The target is subunit IIB of a mannose/fructose/sorbose transporter from Lactobacillales, part of the bacterial phosphotransferase system (PTS) for sugar uptake. The site spans strands, helices and loops, where nonpolar side chains lie among charged ones.

Target sequence: MISLVRIDDRLIHGQVAVVWTKYLGVSRIIVANNNVAKNESQKMALSLAVPSGVKAFFKTIDDTVGILSDSRSEKMKILVIVDSPQDALQLCNKLPNKINSINIGNYGRINNMNGDKKEQLADNLFVTDDDKKYLDLLCQKVDNVYIQSVPTSNKKKL

The starting design is a 63-residue minibinder that faces the site with two helices.

Starting sequence: MTKKEYLELKKEYVDVFQEYLLEYDALKENGGSEEELKEAFDAYEKYNREAEKKINKYIEDNQ

In silico complex, binder last:
């Protein structure tokens, strides 16, 4: 069972991973990201931030879909982390009726390489026009799309 | 490798991951040591790296 899909463009970092894994009662993280899945240096760097008692697995989007489509996954508690609304939408499209909640933790603050105009929707959420389209589609597919950086902070439903 | 072998490898890839997760849970429930948990993870990771190399090579060769 997918306990949560979280959008966080830093993927696994600091005490944020600790508090979310503890809050959800999960010992497993799948980082669903095509670039990280093929980058051994980045896997190693992210693994340093993984909490004690938790295992992280770095998979492509398609391999994540294959794993989570398997009926054996329904009995397991898994936190899935993606780095973008677009990748979250890909998971939702390829895993119909398996994703009930999407958490938005951090997205968009740093990616100004080409000067794209961004709108700030929350303290840690900055979006382009394309990102808004992906978020709108996510909200059509998933009833509970919400902004919350850590479990103790205020929850803002989109 | 052939397309048939690739599809069988993709299926095996999922099976091995799921079997590792079940083994990990059984070790945790039965008081398995940190060393036993690490050994199970290391065996999975060794398989995983070799399987992913073959999967990625097939995809590159058939683009």
């Amino acid at each position: 069972m997918i306990s949560l899909v979280r959008i966080d463009d830093r993927l696994i970092h600091g005490q944020v991973a600790v508090v979310w894994t503890k809050y959800l009662g999960v010992s497993r993280i799948i980082v669903a990201n095509n670039n990280v899945a093929k980058n051994e240096s980045q896997k190693m760097a992210l693994s340093l931030a993984v909490p004690s008692g938790v295992k992280a697995f770095f998979k492509t989007i398609d391999d994540t879909v294959g794993i989570l489509s398997d009926s054996r996954s329904e009995k397991m508690k898994i936190l899935v982390i993606v780095d973008s609304p677009q990748d979250a939408l890909q998971l939702c499209n390829k895993l119909p009726n398996k994703i009930n909640s999407i958490n938005i933790g951090n997205y968009g603050r740093i990616n100004n390489m080409n000067g794209d105009k961004k709108e700030q929707l929350a303290d840690n959420l900055f979006v382009t026009d394309d990102d808004k389209k992906y978020l709108d589609l996510l909200c059509q597919k998933v009833d509970n799309v919400y902004i919350q950086s850590v479990p103790t902070s205020n929850k803002k439903k989109l | 490798m052939t397309k048939k072998e690739y599809l069988e490898l993709k299926k095996e890839y999922v099976d091995v991951f799921q079997e590792y997760l079940l083994e990990y849970d059984a070790l945790k429930e039965n008081g398995g040591s940190e060393e036993e948990l690490k050994e199970a993870f290391d065996a999975y990771e060794k398989y995983n790296r070799e399987a992913e190399k073959k999967i990625n090579k097939y995809i590159e060769d058939n683009q």

All structures and outcomes here are computed, and none has been checked by experiment. Each variant is made from, and compared with, the working design, meaning the best one so far.

## Variant 1: D25Q/Y44N

Problem: Binder Asp25, in helix 1, forms a salt bridge with target Arg28. Binder Tyr44, in helix 2, rests on target Phe57 and hydrogen-bonds to target Lys59. Imagine a version differing only by D25Q/Y44N. How would its affinity compare?

Solution: Predicted affinity is far lower, and the starting design stays. No reliable bound arrangement emerges. Losing the charge, the ring or both may be responsible.

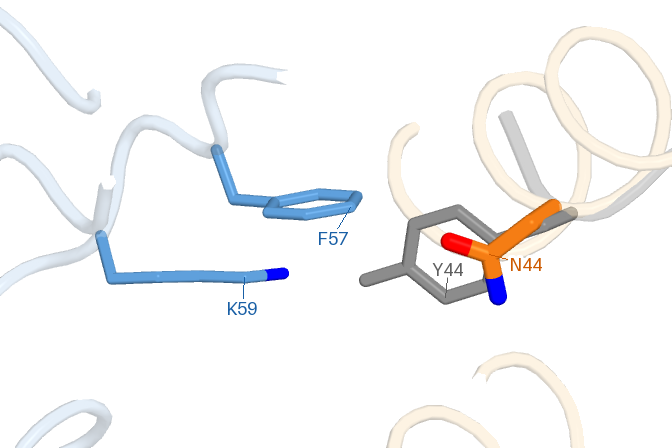
Y44N laid onto the earlier design's pose by target Phe57 and Lys59, with the old side chain gray, the new one orange and target residues blue. Here and below, any dashes link polar atoms that lie close in one sampled model; a bond that most other predictions lack is treated as absent in the text.

## Variant 2: Y24E/F41Y

Problem: Binder Tyr24 in helix 1 and Phe41 in helix 2 both lie against target Lys55. How does Y24E/F41Y change binding?

Solution: It greatly boosts predicted binding, and both substitutions enter the working design. Glu24 forms salt bridges with target Arg28 and Lys55, while Tyr41 keeps the contact its predecessor made. An acid between two basic groups plausibly explains the gain, though neither substitution is tested alone.

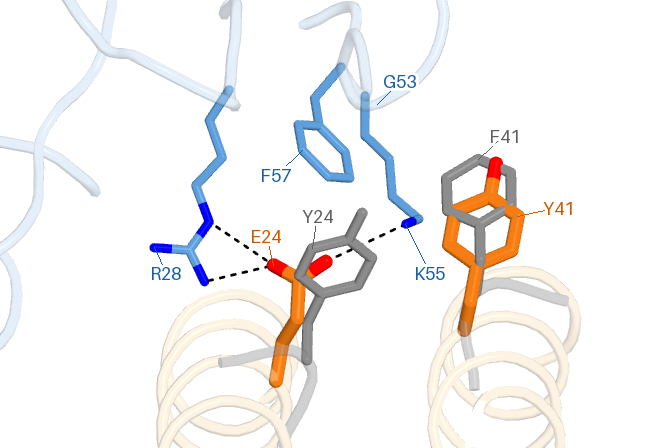
Y24E/F41Y with target Arg28, Lys55 and Phe57.

## Variant 3: L21E/L22D

Problem: In binder helix 1, Leu21 touches target Arg28, Phe57 and Met76, and Leu22 touches target Arg72 and Met76. Would L21E/L22D outcompete the working design?

Solution: No, it is predicted to lose. Glu21 pairs with target Arg28 and Asp22 with target Lys75, but position 21 leaves target Phe57 and position 22 loses its packing. The new salt bridges apparently do not repay the lost nonpolar contact.

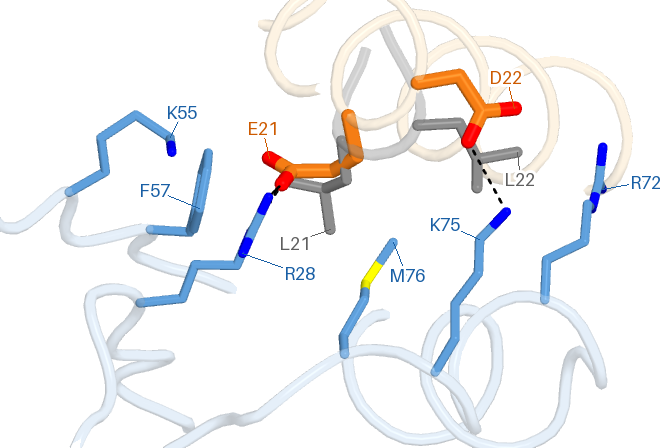
L21E/L22D with target Arg28, Phe57, Arg72, Lys75 and Met76.

## Variant 4: F17G

Problem: Binder Phe17, in helix 1, nestles among target Ile30, Phe57, Lys59 and Ile67. Is F17G better, worse or the same for binding?

Solution: Far worse in the prediction, with no dependable placement on the target. Glycine probably leaves this largely nonpolar patch unfilled, and its flexibility may also weaken the helix.

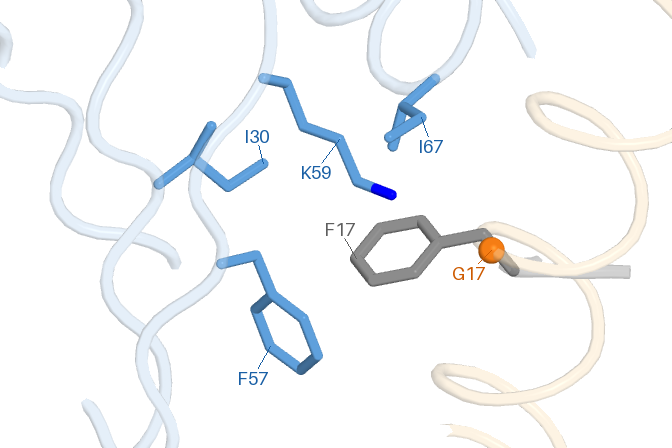
F17G with target Ile30, Phe57, Lys59 and Ile67.

## Variant 5: Y13R

Problem: Binder Tyr13, in helix 1, lies against target Lys59 and Asp63 and hydrogen-bonds to the lysine. With Y13R as the only difference, how would affinity compare?

Solution: Computed affinity is lower. Arg13 pairs with target Asp63 but brings positive charge near target Lys59. Binder Lys10 and Asn48 also lose their respective links to those residues, so repulsion and competition for partners may outweigh the new bridge.

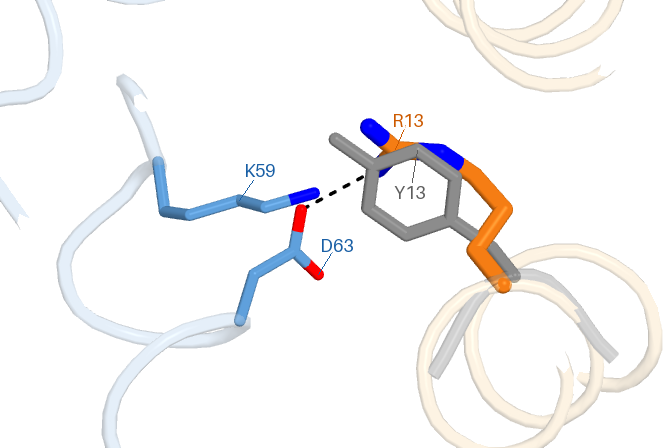
Y13R with target Lys59 and Asp63.

## Variant 6: Y20F/L21I

Problem: Binder Tyr20 and Leu21, in helix 1, both touch target Phe57, and the leucine also meets target Arg28 and Met76. What does Y20F/L21I do to binding?

Solution: It leaves predicted binding about as it is and is not kept. Phe20 still rests on target Phe57, while Ile21 packs only against target Arg28 and Met76. The hydroxyl at position 20 seems dispensable, at least in this pairing.

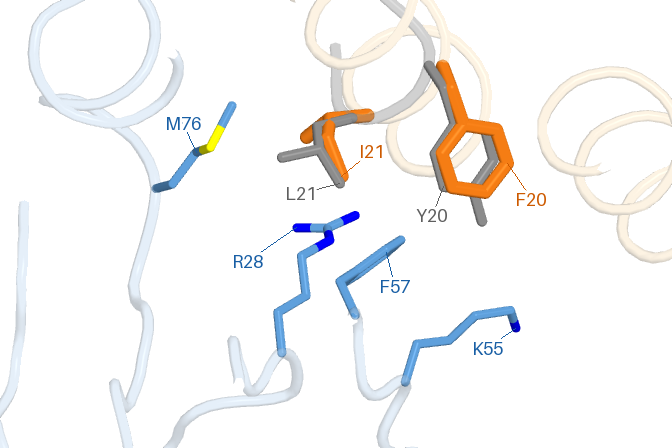
Y20F/L21I with target Arg28, Phe57 and Met76.

## Variant 7: Y13R/F17M

Problem: Binder Tyr13 meets target Lys59 and Asp63, and binder Phe17 meets target Ile30, Phe57, Lys59 and Ile67. Would Y13R/F17M outcompete the working design?

Solution: No, it is expected to lose by a wide margin. Arg13 again pairs with target Asp63 close to target Lys59, and Met17 keeps the ring's partners except target Ile30. The drop exceeds that of Y13R alone, suggesting that flexible methionine replaces the ring poorly here.

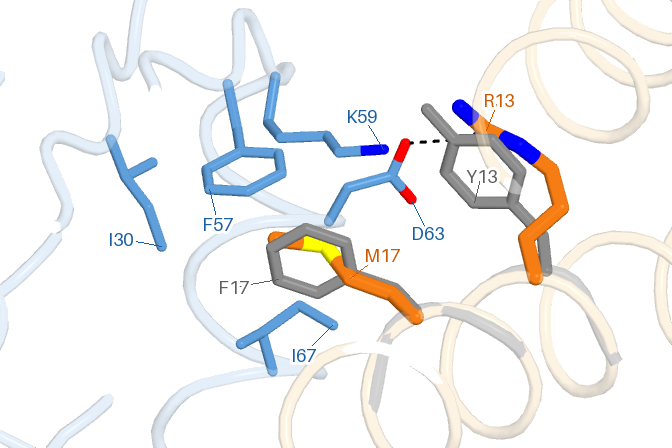
Y13R/F17M with target Ile30, Phe57, Lys59, Asp63 and Ile67.

## Variant 8: L9F/D15E

Problem: In binder helix 1, Leu9 has no lasting target contact, and Asp15 forms a salt bridge with target Arg72. Does L9F/D15E bind better, worse or the same?

Solution: About the same, as modelled, so it is not adopted. Phe9 finds no steady partner, and Glu15 keeps the bridge while approaching the like charge of target Asp70. Preserving the acid probably keeps the effect small.

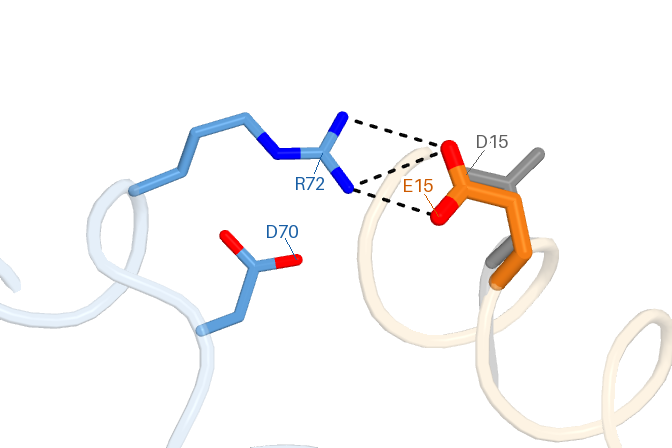
D15E with target Asp70 and Arg72.

## Variant 9: Y44H

Problem: Binder Tyr44 reaches from helix 2 to pack against target Phe57 and hydrogen-bond to target Lys59. Suppose only Y44H is made. How would affinity compare?

Solution: Predicted affinity is far lower. His44 holds neither contact, probably because it is shorter and more polar. This suggests that losing the tyrosine also matters in D25Q/Y44N.

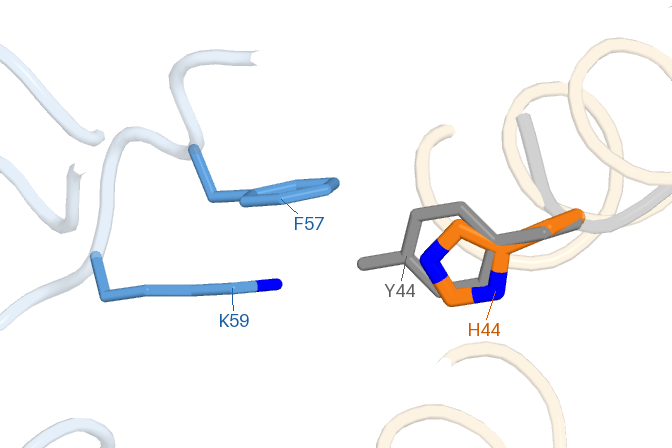
Y44H with target Phe57 and Lys59.

## Variant 10: Q18I

Problem: Binder Gln18, in helix 1, hydrogen-bonds to the backbone of target Ile67 and touches target Asp70 and Arg72. How does Q18I change binding?

Solution: It boosts predicted binding and joins Y24E/F41Y in the working design. Ile18 trades the hydrogen bond for packing against target Ile67 and keeps the other two partners. Burying a nonpolar side chain may be worth more here than a hydrogen bond that water could also supply.

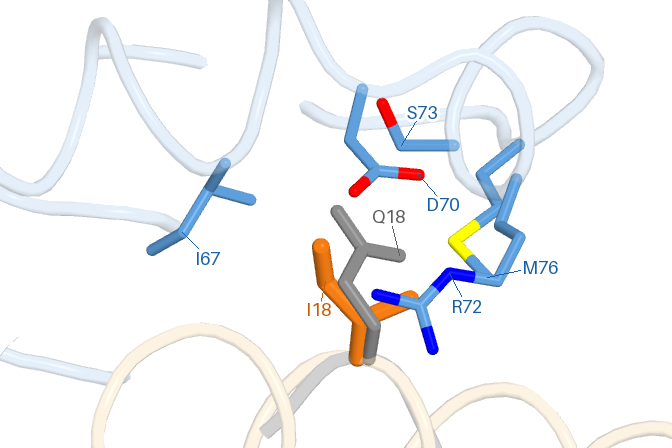
Q18I with target Ile67, Asp70 and Arg72.

## Variant 11: L22F/N56L

Problem: Binder Leu22 rests on target Arg72 and Met76, while binder Asn56, in helix 2, only grazes target Lys38. Would L22F/N56L outcompete the working design?

Solution: No, the prediction puts it behind. Phe22 keeps both partners and Leu56 has no steady one. Binder Ile18 loses target Ile67, and binder Glu19 loses its bridge to target Arg72. The bulkier ring may disturb its neighbours, though its effect is not isolated.

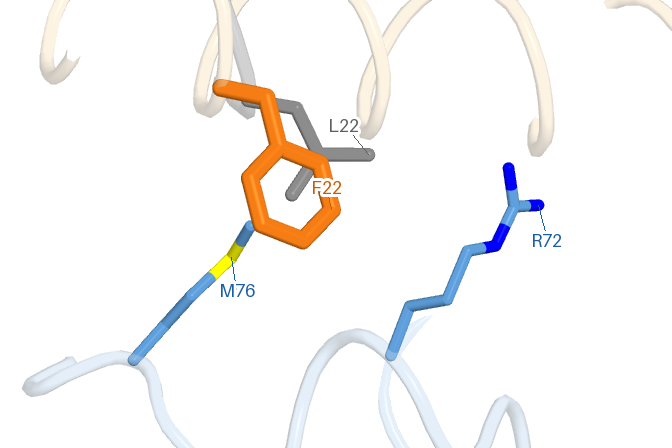
L22F with target Arg72 and Met76.

## Variant 12: L21Y

Problem: Binder Leu21 touches target Arg28, Phe57 and Met76, and its backbone hydrogen-bonds to that arginine. Is L21Y better, worse or the same for binding?

Solution: Worse, as computed. Tyr21 leaves target Phe57 but reaches target Ile78 and adds hydrogen bonds to target Arg28 and the target's Lys77 backbone. Binder Lys28 also comes near the positive target Arg28. Accommodating a large polar ring may cost more than the added contacts return.

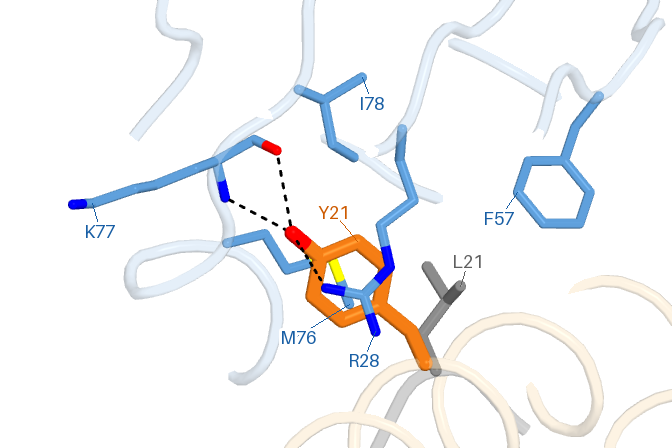
L21Y with target Arg28, Phe57, Met76, Lys77 and Ile78.

## Variant 13: L21A

Problem: Consider binder Leu21 again, against target Arg28, Phe57 and Met76. How would affinity compare with only L21A?

Solution: Predicted affinity is roughly unchanged, and leucine stays. Ala21 retains the backbone hydrogen bond to target Arg28 and contact with target Met76. The leucine's extra packing therefore seems to contribute little.

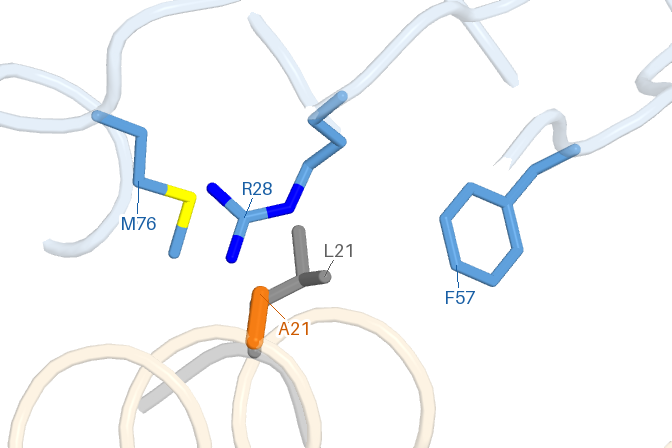
L21A with target Arg28, Phe57 and Met76.

## Variant 14: Y20R

Problem: The ring of binder Tyr20 lies against target Phe57. What does Y20R do to binding?

Solution: It erodes predicted binding. Arg20 makes no lasting contact with the target. Since phenylalanine is tolerated in Y20F/L21I, ring packing is probably what this position supplies.

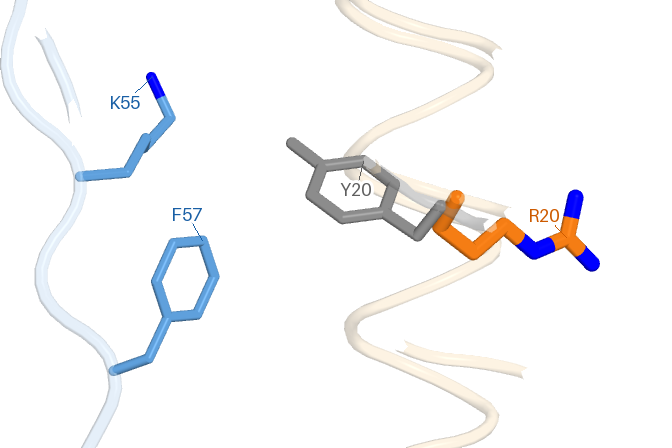
Y20R with target Lys55 and Phe57.

## Variant 15: N56G

Problem: Binder Asn56 just brushes target Lys38. Would N56G outcompete the working design?

Solution: Plausibly not; they are predicted to be evenly matched, and asparagine stays. Gly56 has no steady target contact, and there seems to be little to lose at this edge of the interface.

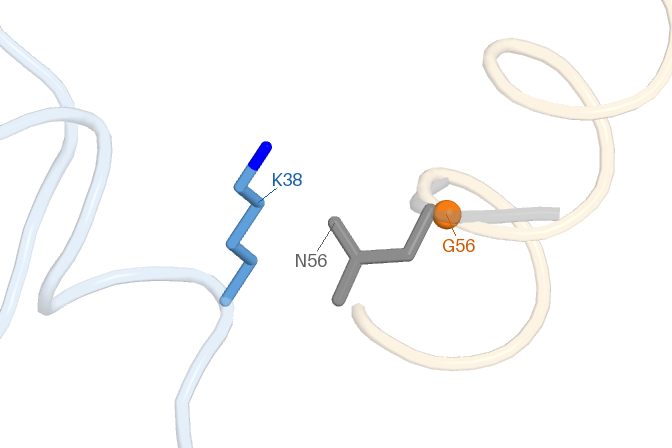
N56G with target Lys38.

## Variant 16: I18D/N56Y

Problem: Binder Ile18 sits against target Ile67, Asp70 and Arg72, while binder Asn56 hardly reaches target Lys38. Does I18D/N56Y bind better, worse or the same?

Solution: Far worse, by prediction. Asp18 loses target Arg72 and places negative charge beside target Asp70, while Tyr56 gains contact with target Ala37, Lys38 and Thr60. Repulsion and partial burial of the acid are the likelier causes, but the two substitutions are not separated.

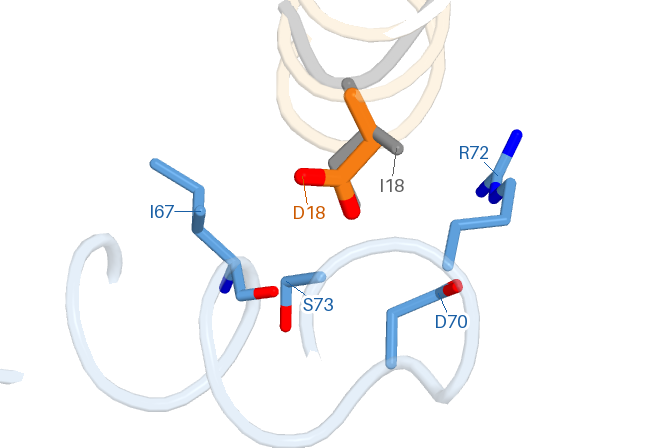
I18D with target Ile67, Asp70 and Arg72.

## Variant 17: V14I

Problem: Binder Val14, in helix 1, touches target Ile67. Imagine V14I as the only change. How would affinity compare?

Solution: Modelled affinity is comparable, so valine remains. Ile14 keeps that contact and also reaches target Gly66. Either branched nonpolar side chain appears to serve.

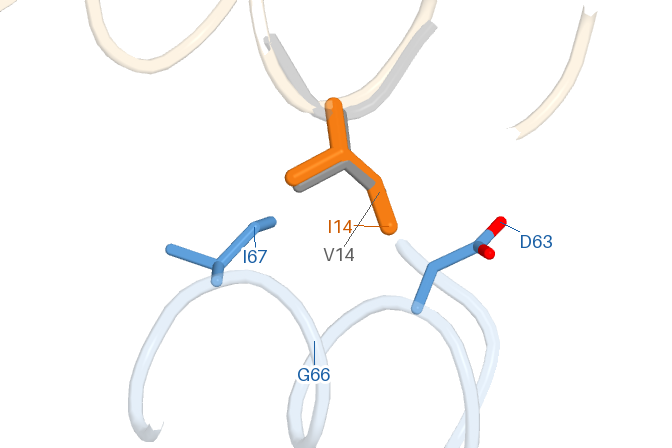
V14I with target Asp63, Gly66 and Ile67.

## Variant 18: R49M

Problem: Binder Arg49, in helix 2, has no persistent partner on the target. How does R49M change binding?

Solution: Predicted binding stays much as it is, and the substitution is not kept. Met49 finds no partner either, which probably explains why removing the charge matters little.

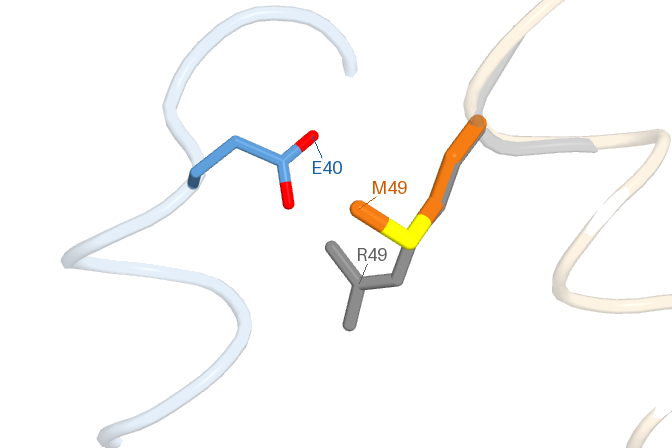
R49M with target Glu40.

## Variant 19: K28F

Problem: Binder Lys28, in helix 1, makes only glancing contact with target Ser27. Would K28F outcompete the working design?

Solution: Plausibly not; the prediction has them about level, and lysine stays. Phe28 does not settle against the target, so its ring presumably buries little useful surface.

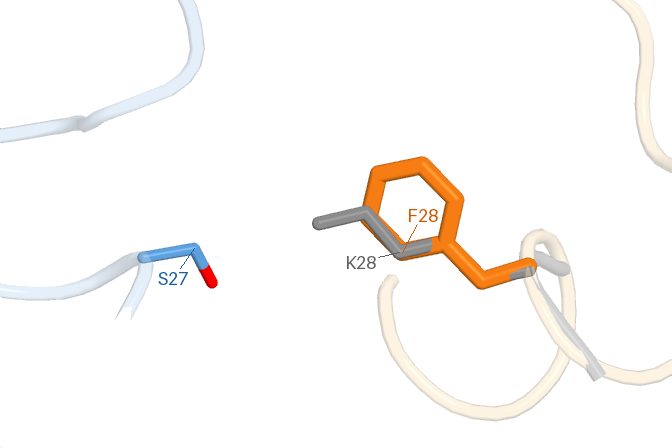
K28F with target Ser27.

## What the target wants

The best design overall carries Q18I/Y24E/F41Y. Its interface is modelled with confidence, and its predicted binding is far better than that of the start.

Final sequence: MTKKEYLELKKEYVDVFIEYLLEEDALKENGGSEEELKEAYDAYEKYNREAEKKINKYIEDNQ

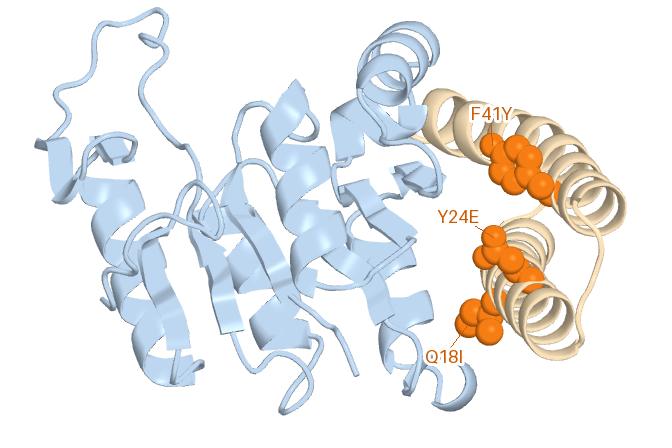
The final complex, with the target pale blue, the binder pale orange and the side chains changed by Q18I/Y24E/F41Y as orange spheres.

The predictions favor an aromatic core around target Phe57 and Lys59. Binder Phe17 and Tyr44 matter most among the positions changed singly, supported by Tyr13 and an aromatic ring at position 20. Beside target Ile67, they favor branched nonpolar side chains: isoleucine at binder position 18, and valine or isoleucine at 14.

Around this core, the favored design sets acids against the target's basic residues. Binder Glu24, introduced together with Tyr41, bridges target Arg28 and Lys55. Binder Asp25 also pairs with target Arg28, and binder Asp15 and Glu19 with target Arg72. Binder position 21 accepts leucine, alanine or, alongside Y20F, isoleucine. Leucine is the safest choice at 22, although its replacements are tested only in pairs. Binder positions 9, 28, 49 and 56 appear to contribute little.

The predictions advise against removing or shrinking the core rings, placing arginine at binder position 13 or 20, or putting tyrosine at 21. Variants with acids at 18, or at 21 and 22, also fare worse. An added salt bridge or hydrogen bond is no assurance of better predicted binding, especially when it costs packing or brings like charges together.